Researcher: The target is endoribonuclease YbeY from Gammaproteobacteria.

Target sequence: MLDLQIESASTSIPAKTDIERFIVAALAAVDHPSDTELTIRIVDKTESAQLNKQYRQKDKATNVLSFPSTIPKEMNIQFLGDLVICAPILEAEAVEQGKTLSAHWAHICVHGCLHLLGYDHTEDNEAEIMEAIETRVLVAMGFSPPYTPA

Starting minibinder: MSRRESLEELEEIAEELREIRDSEEFREGIRDPEGRVRYLRELKRIRREFFEVYRRVRRASRGRPLEDPELFERKMEVARIYQELRDAIERAAQ

A model of the two together, with the target as the first chain:
């Protein structure tokens, strides 16, 4: 279940049902329960930069920030946490990378969801695992592989 | 939701759980399968109530992960009592 908070002036944000489809696909790829909940907050550059500076010590906007759940595990609640996605940055990246906007939204949503699930791409071996999952999910949804040359 | 409102709602949830824990009705009710099903359903409802409070707090914080220490302690208290009740039901089923 998706709690979607739109706080961006962008007119090119995907429909909630499309974003839900991206998230459900990512959860299914790693055998995570499909009734898992998360929040996605879609923002503009000012809020993205404020959060990135406050929590990551980087004074700039970024495409996605992830904030894992802090619910005590004893409650046995399937909530991953929050993603904060900066719509204008996704738009610029799609143009720069020669991707359709829908493909780039799908990739960033899947990427952020995997981060909330504990995947990381800081080390080469971890990056291979995470990127393989992202590729399988996107291809299964009908998008081009995200890491192959255009 | 204000900090004061959040603390009050979490305390109300903890009080509801303590009331069940300390009641003779609960102790007697979980001795049979019908009572155990009833209390599991009640715990599921209370768990959902807790989650809705938690979500409202996170929404008001605009995705910030930092938590007030009192809010943290209240969440942990709810979780401890919830687990005690789950354990009691499980033991009664054996």
């Amino acid at each position: 279940m998706l709690d979607l908070q739109i706080e961006s002036a962008s007119t090119s944000i995907p429909a909630k049902t499309d974003i839900e489809r991206f998230i459900v696909a990512a959860l299914a790829a790693v055998d995570h329960p499909s009734d898992t909940e998360l929040t996605i907050r879609i923002v503009d550059k000012t809020e993205s930069a404020q959060l990135n500076k406050q929590y990551r010590q980087k004074d700039k906007a970024t495409n996605v920030l992830s904030f894992p759940s802090t619910i005590p595990k004893e409650m046995n609640i399937q909530f991953l946490g929050d993603l904060v996605i900066c719509a204008p940055i996704l738009e610029a990246e799609a143009v720069e990378q020669g991707k359709t906007l829908s493909a780039h939204w799908a990739h960033i949503c899947v990427h952020g969801c995997l981060h909330l699930l504990g995947y990381d791409h800081t080390e080469d071996n971890e990056a291979e695992i995470m990127e393989a999952i992202e590729t399988r999910v996107l291809v299964a949804m009908g998008f081009s592989p995200p890491y192959t040359p255009a | 939701m204000s900090r004061r409102e959040s603390l009050e709602e979490l305390e109300e949830i903890a009080e509801e759980l303590r009331e069940i824990r300390d009641s003779e009705e609960f102790r007697e009710g979980i001795r049979d399968p019908e009572g155990r099903v009833r209390y599991l359903r009640e715990l599921k409802r209370i768990r959902r109530e807790f989650f809705e409070v938690y979500r409202r707090v996170r929404r008001a914080s605009r995705g910030r992960p930092l938590e007030d220490p009192e809010l943290f302690e209240r969440k942990m208290e709810v979780a401890r009592i919830y687990q005690e009740l789950r354990d009691a039901i499980e033991r009664a089923a054996q």

Modeller: All structures and effects here come from computational prediction of the interface, not from measurement.

Researcher: What does A79W do in the binder's fourth helix?

Modeller: Predicted binding is sharply reduced. Ala79 sits against the target's Pro72 and Met75, and with tryptophan the model finds no reliable binding arrangement. The space probably suits only a small side chain.

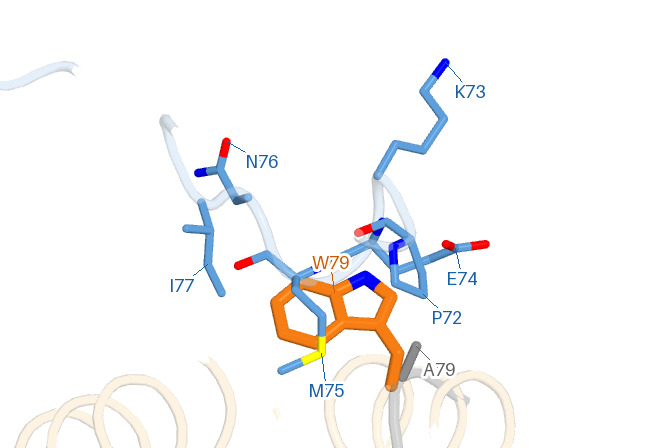
A79W overlaid on the earlier pose near target Pro72 and Met75, with the old side chain gray, the new one orange and target residues blue. Throughout, dashed lines are the polar contacts of just the one model drawn; the text counts only contacts that most of the models share.

Researcher: And E67P, in the binder loop before that helix?

Modeller: The variant is far less likely to bind, by the model. Glu67 hydrogen-bonds to target Thr70. Proline cannot make that side-chain bond and restricts the backbone, and either could explain why placement becomes uncertain.

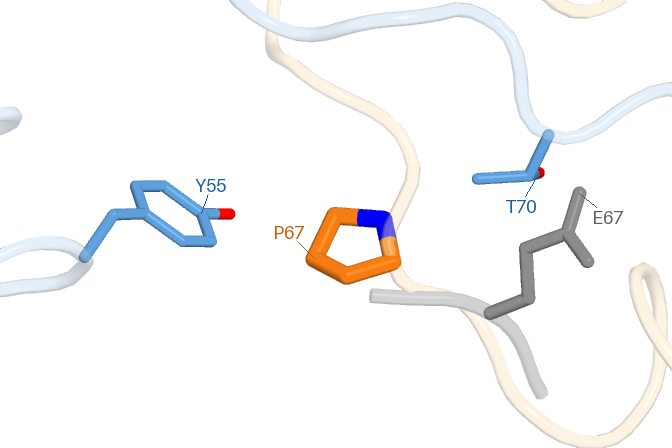
E67P beside target Tyr55 and Thr70.

Researcher: What about E67V/A79K, at the same positions?

Modeller: It underperforms badly in silico, with no dependable pose. Valine cannot keep the bond to target Thr70, and lysine may crowd target Pro72 and Met75, but their effects cannot be separated.

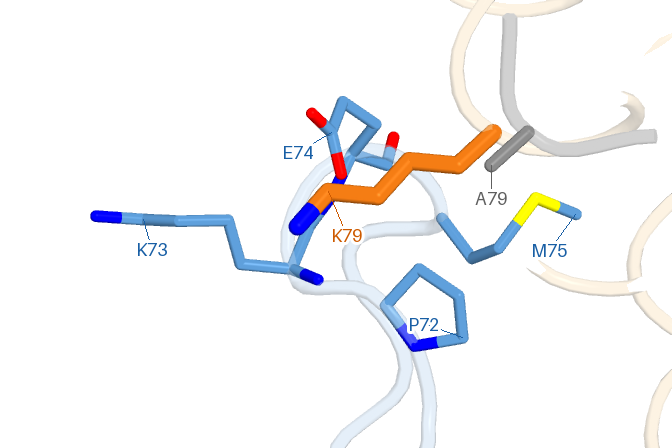
A79K overlaid on the earlier pose near target Pro72 and Met75.

Researcher: How does F51K fare, in the binder's third helix?

Modeller: It is predicted to be very damaging. Phe51 lies against the target's Glu37, Ile71, Ile77 and Phe79. The lysine variant has no convincing fit, plausibly because this largely hydrophobic patch accommodates a charge poorly.

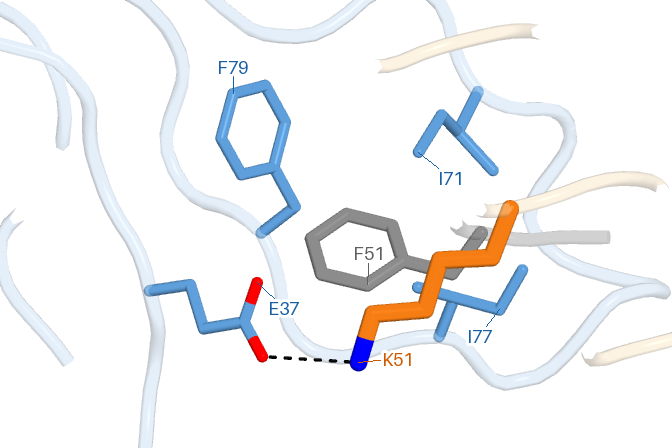
F51K with target Glu37, Ile71, Ile77 and Phe79.

Researcher: What happens with G63Y in the loop?

Modeller: Predicted binding is improved, making this the current lead. Gly63 only grazes target Phe67 and Asp82, whereas tyrosine rests against both, plus Arg41 and Val84, apparently covering unused surface. Binder Arg62 also loses a like-charge encounter with target Arg41, while binder Pro65 leaves target Tyr55 and Phe67.

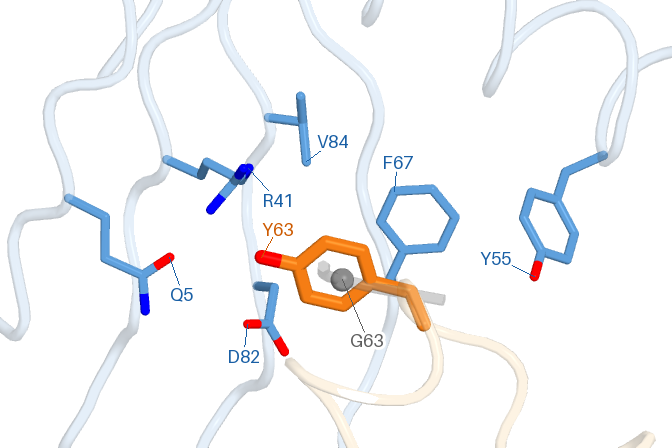
G63Y with target Arg41, Phe67, Asp82 and Val84.

Researcher: And Q83R, in the fourth helix?

Modeller: It is predicted to be tolerated, without a gain, so Gln83 stays. Both side chains touch target Glu74, and arginine's charge yields no salt bridge there.

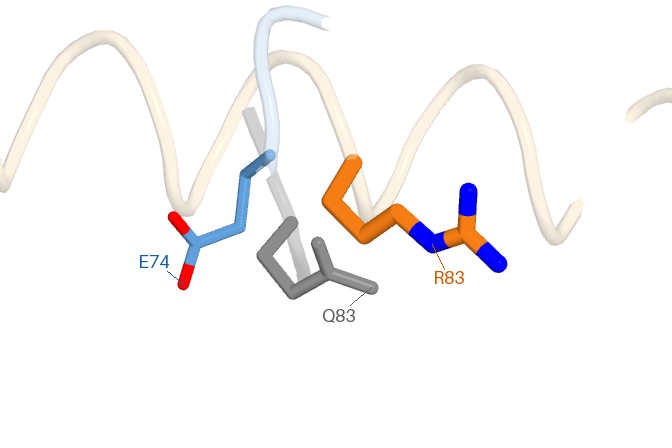
Q83R beside target Glu74.

Researcher: What does F50L/R64Q do, spanning the third helix and loop?

Modeller: Predicted binding is greatly reduced, and the complex becomes uncertain. In the current lead, Phe50 contacts target Met75 and Ile77, while Arg64 lies against target Tyr55. Smaller side chains may cover these surfaces less well, though neither substitution can be blamed individually.

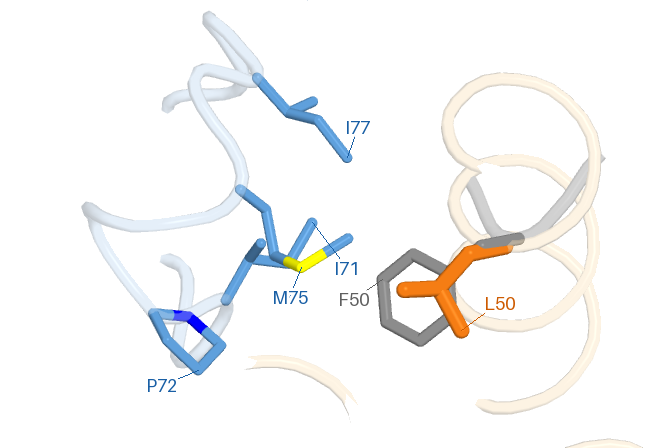
F50L with target Ile71, Pro72, Met75 and Ile77.

Researcher: How about K75F in the fourth helix?

Modeller: It outperforms the current lead in silico and is carried forward. Lys75 hydrogen-bonds to target Thr70 and touches Pro72, yet phenylalanine makes no consistent target contact. The benefit may be indirect: binder Phe50 shifts from target Ile77 to Ile71 and Pro72, and binder Arg62 gains a hydrogen bond to target Gln54.

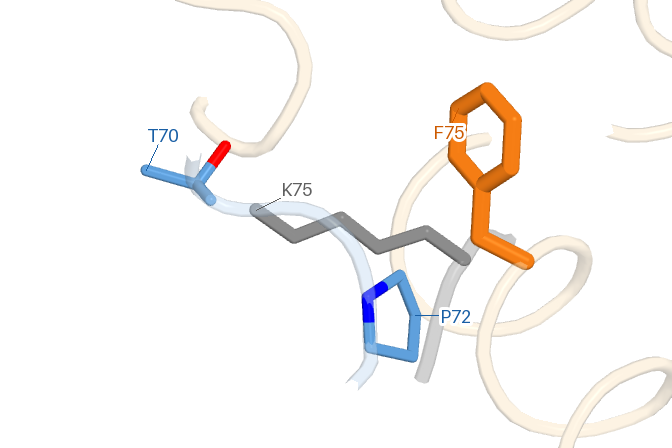
K75F near target Thr70 and Pro72.

Researcher: What follows from Y54Q in the third helix?

Modeller: Binding becomes much less likely, by the model. Tyr54 hydrogen-bonds to target Thr70 and the Ile71 backbone while nestling against both residues and Phe79. Glutamine offers polar groups without the ring, which may be why no trustworthy pose emerges.

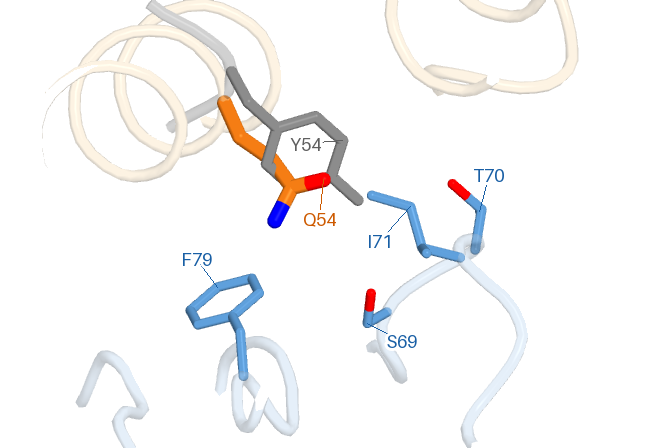
Y54Q with target Thr70, Ile71 and Phe79.

Researcher: And F51G, a turn earlier?

Modeller: The substitution is predicted to be severely damaging. Glycine just brushes target Ile77 and gives up Glu37, Ile71 and Phe79; it may also loosen the helix. Together with F51K, this suggests a need for hydrophobic bulk.

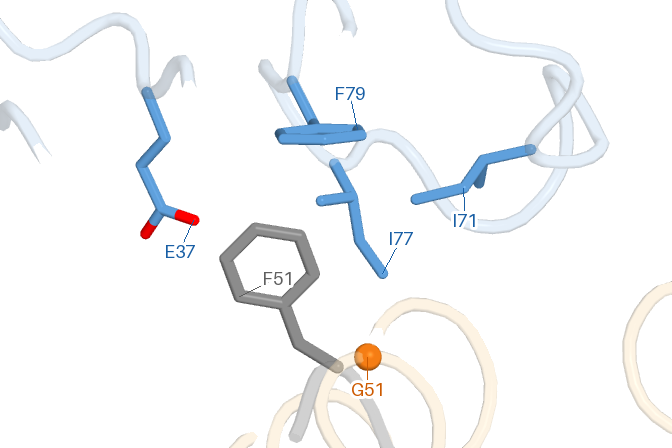
F51G with target Glu37, Ile71, Ile77 and Phe79.

Researcher: What about R55S in the same helix?

Modeller: Predicted binding is reduced. Arg55 forms a salt bridge with target Asp3 in the current lead. Serine, short and neutral, keeps no stable target contact, so the charge pair probably matters.

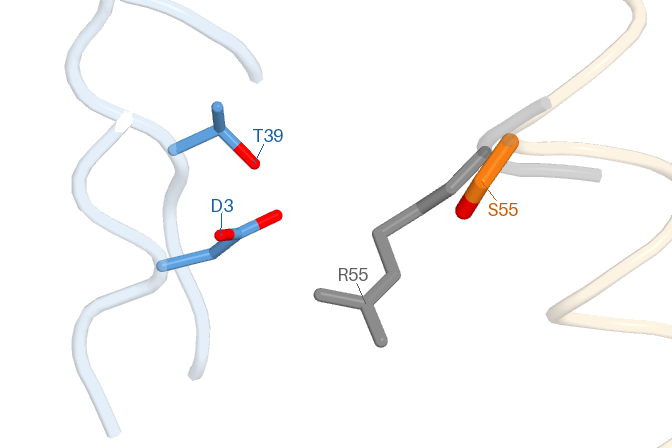
R55S near target Asp3 and Thr39.

Researcher: How does R47Q/R55K fare, also in that helix?

Modeller: This variant is more likely to bind, by the model, and becomes the current lead. Gln47 retains arginine's contacts with target Met75 and Ile77 and its hydrogen bond to the Asn76 backbone, adding another to the Met75 backbone. Lys55 preserves the bridge to target Asp3, and binder Arg62 now touches target Leu51. The added bond may help, but neither substitution is assessed alone.

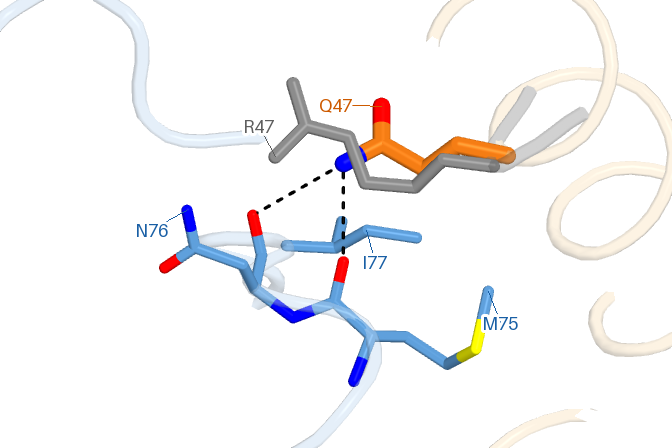
R47Q with target Met75, Asn76 and Ile77.

Researcher: What does Y54K do?

Modeller: It underperforms by a wide margin in silico and cannot be placed reliably. Like glutamine, lysine presumably fails to reproduce tyrosine's combination of ring packing and hydrogen bonding around target Thr70, Ile71 and Phe79.

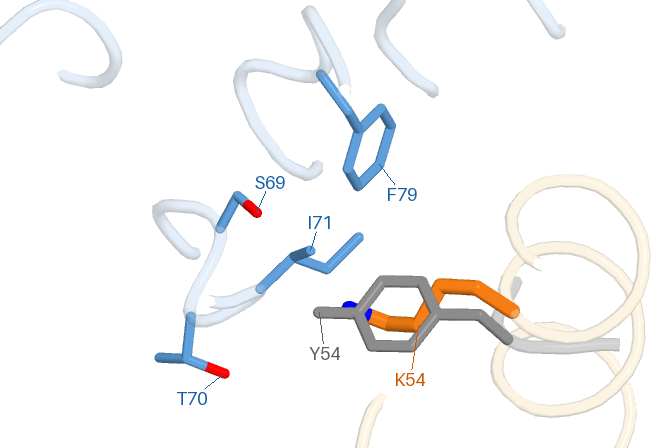
Y54K with target Thr70, Ile71 and Phe79.

Researcher: And Y63M, back in the loop?

Modeller: Predicted binding is strongly reduced. Tyr63 now contacts target Leu51, Phe67, Asp82 and Val84, while methionine reaches only Phe67 and Asp82. Binder Arg62 also loses its bond to target Gln54. A flexible hydrophobic chain seems a poor replacement for the broad ring.

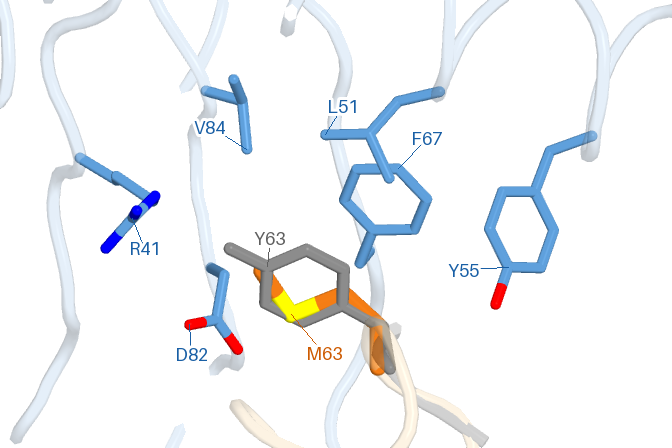
Y63M with target Leu51, Phe67, Asp82 and Val84.

Researcher: What about Y63G, restoring the starting residue?

Modeller: The reversal is predicted to be highly damaging. Glycine merely skims target Phe67, and binder Arg62 loses its hydrogen bonds to target Gln54 and Tyr55 while approaching the like-charged Arg41. Tyrosine may therefore also help position its neighbour.

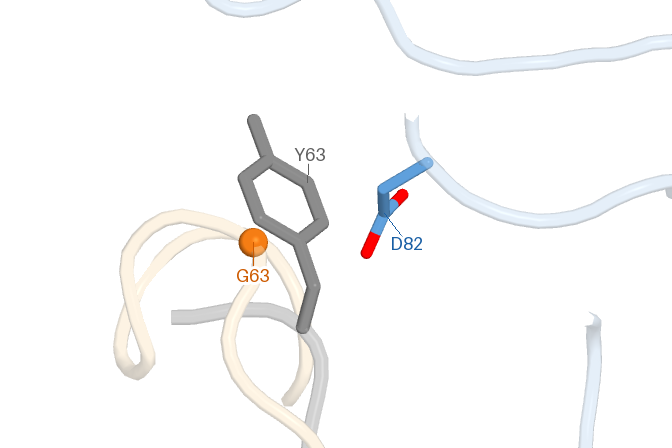
Y63G near target Asp82, with the old binder overlaid on the new pose.

Researcher: What happens with R58E/R59E in the third helix?

Modeller: Predicted binding is essentially unchanged, so the current lead stays. Arg58 bridges to target Asp82, touches Phe79 and bonds to the backbones of Phe67 and Pro68; Glu58 instead puts negative charge beside Asp82. Glu59 gives up contact with target Gln5 but removes a positive charge near target Arg41. Binder Lys55 may compensate by engaging target Thr39, Phe79 and Asp82.

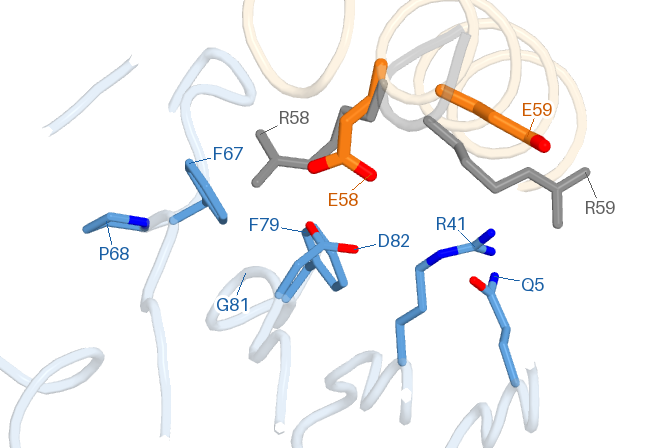
R58E/R59E with target Gln5, Arg41, Phe67, Pro68, Phe79 and Asp82.

Researcher: And F50W in that helix?

Modeller: It underperforms in silico. Tryptophan keeps phenylalanine's contacts with target Ile71, Pro72 and Met75 and adds Ile77, but binder Tyr54 loses its packing against target Thr70. The larger ring may disturb that neighbour.

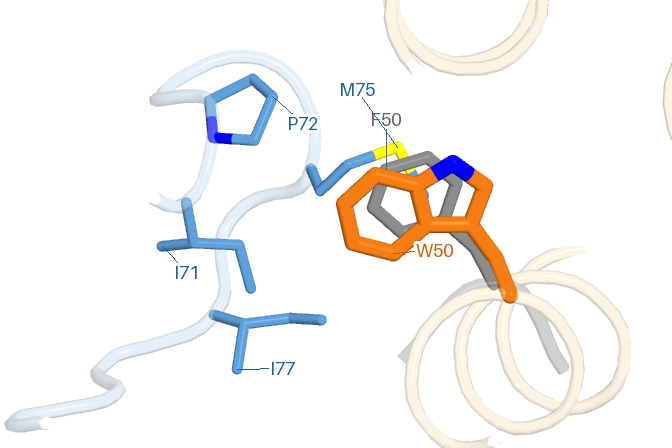
F50W with target Ile71, Pro72, Met75 and Ile77.

Researcher: Which design is best overall?

Modeller: The one carrying R47Q/R55K/G63Y/K75F, which has a confidently modelled interface and much better predicted binding than the start.

Final sequence: MSRRESLEELEEIAEELREIRDSEEFREGIRDPEGRVRYLRELKRIQREFFEVYKRVRRASRYRPLEDPELFERFMEVARIYQELRDAIERAAQ

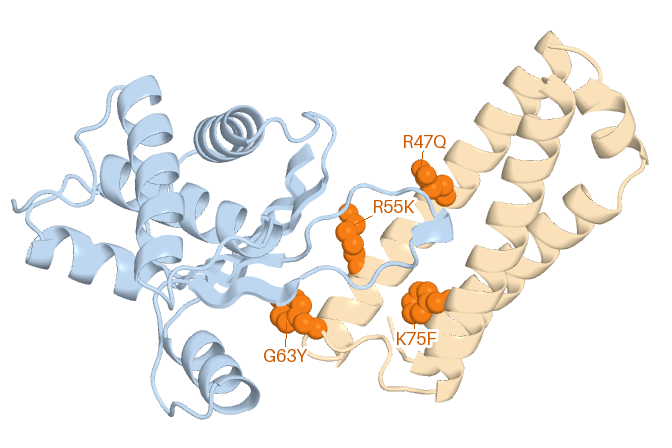
The final complex, with the target pale blue, the binder pale orange and side chains differing from the start as orange spheres.

Researcher: What does this target want from a binder?

Modeller: The predictions favor aromatic binder residues: Phe51 on the target's Ile71, Ile77 and Phe79 patch, Tyr54 bonding to target Thr70 and Ile71, and Tyr63 covering target Leu51, Phe67 and Val84. Around them, they favor phenylalanine over tryptophan at binder position 50, a small residue at 79, a positive charge at 55 facing target Asp3, and phenylalanine over lysine at 75. Binder Gln47 suits the target backbone at Met75 and Asn76, though its benefit is seen only alongside Lys55. They argue against removing the rings at binder positions 51, 54 and 63, adding bulk at 79, or placing proline at 67.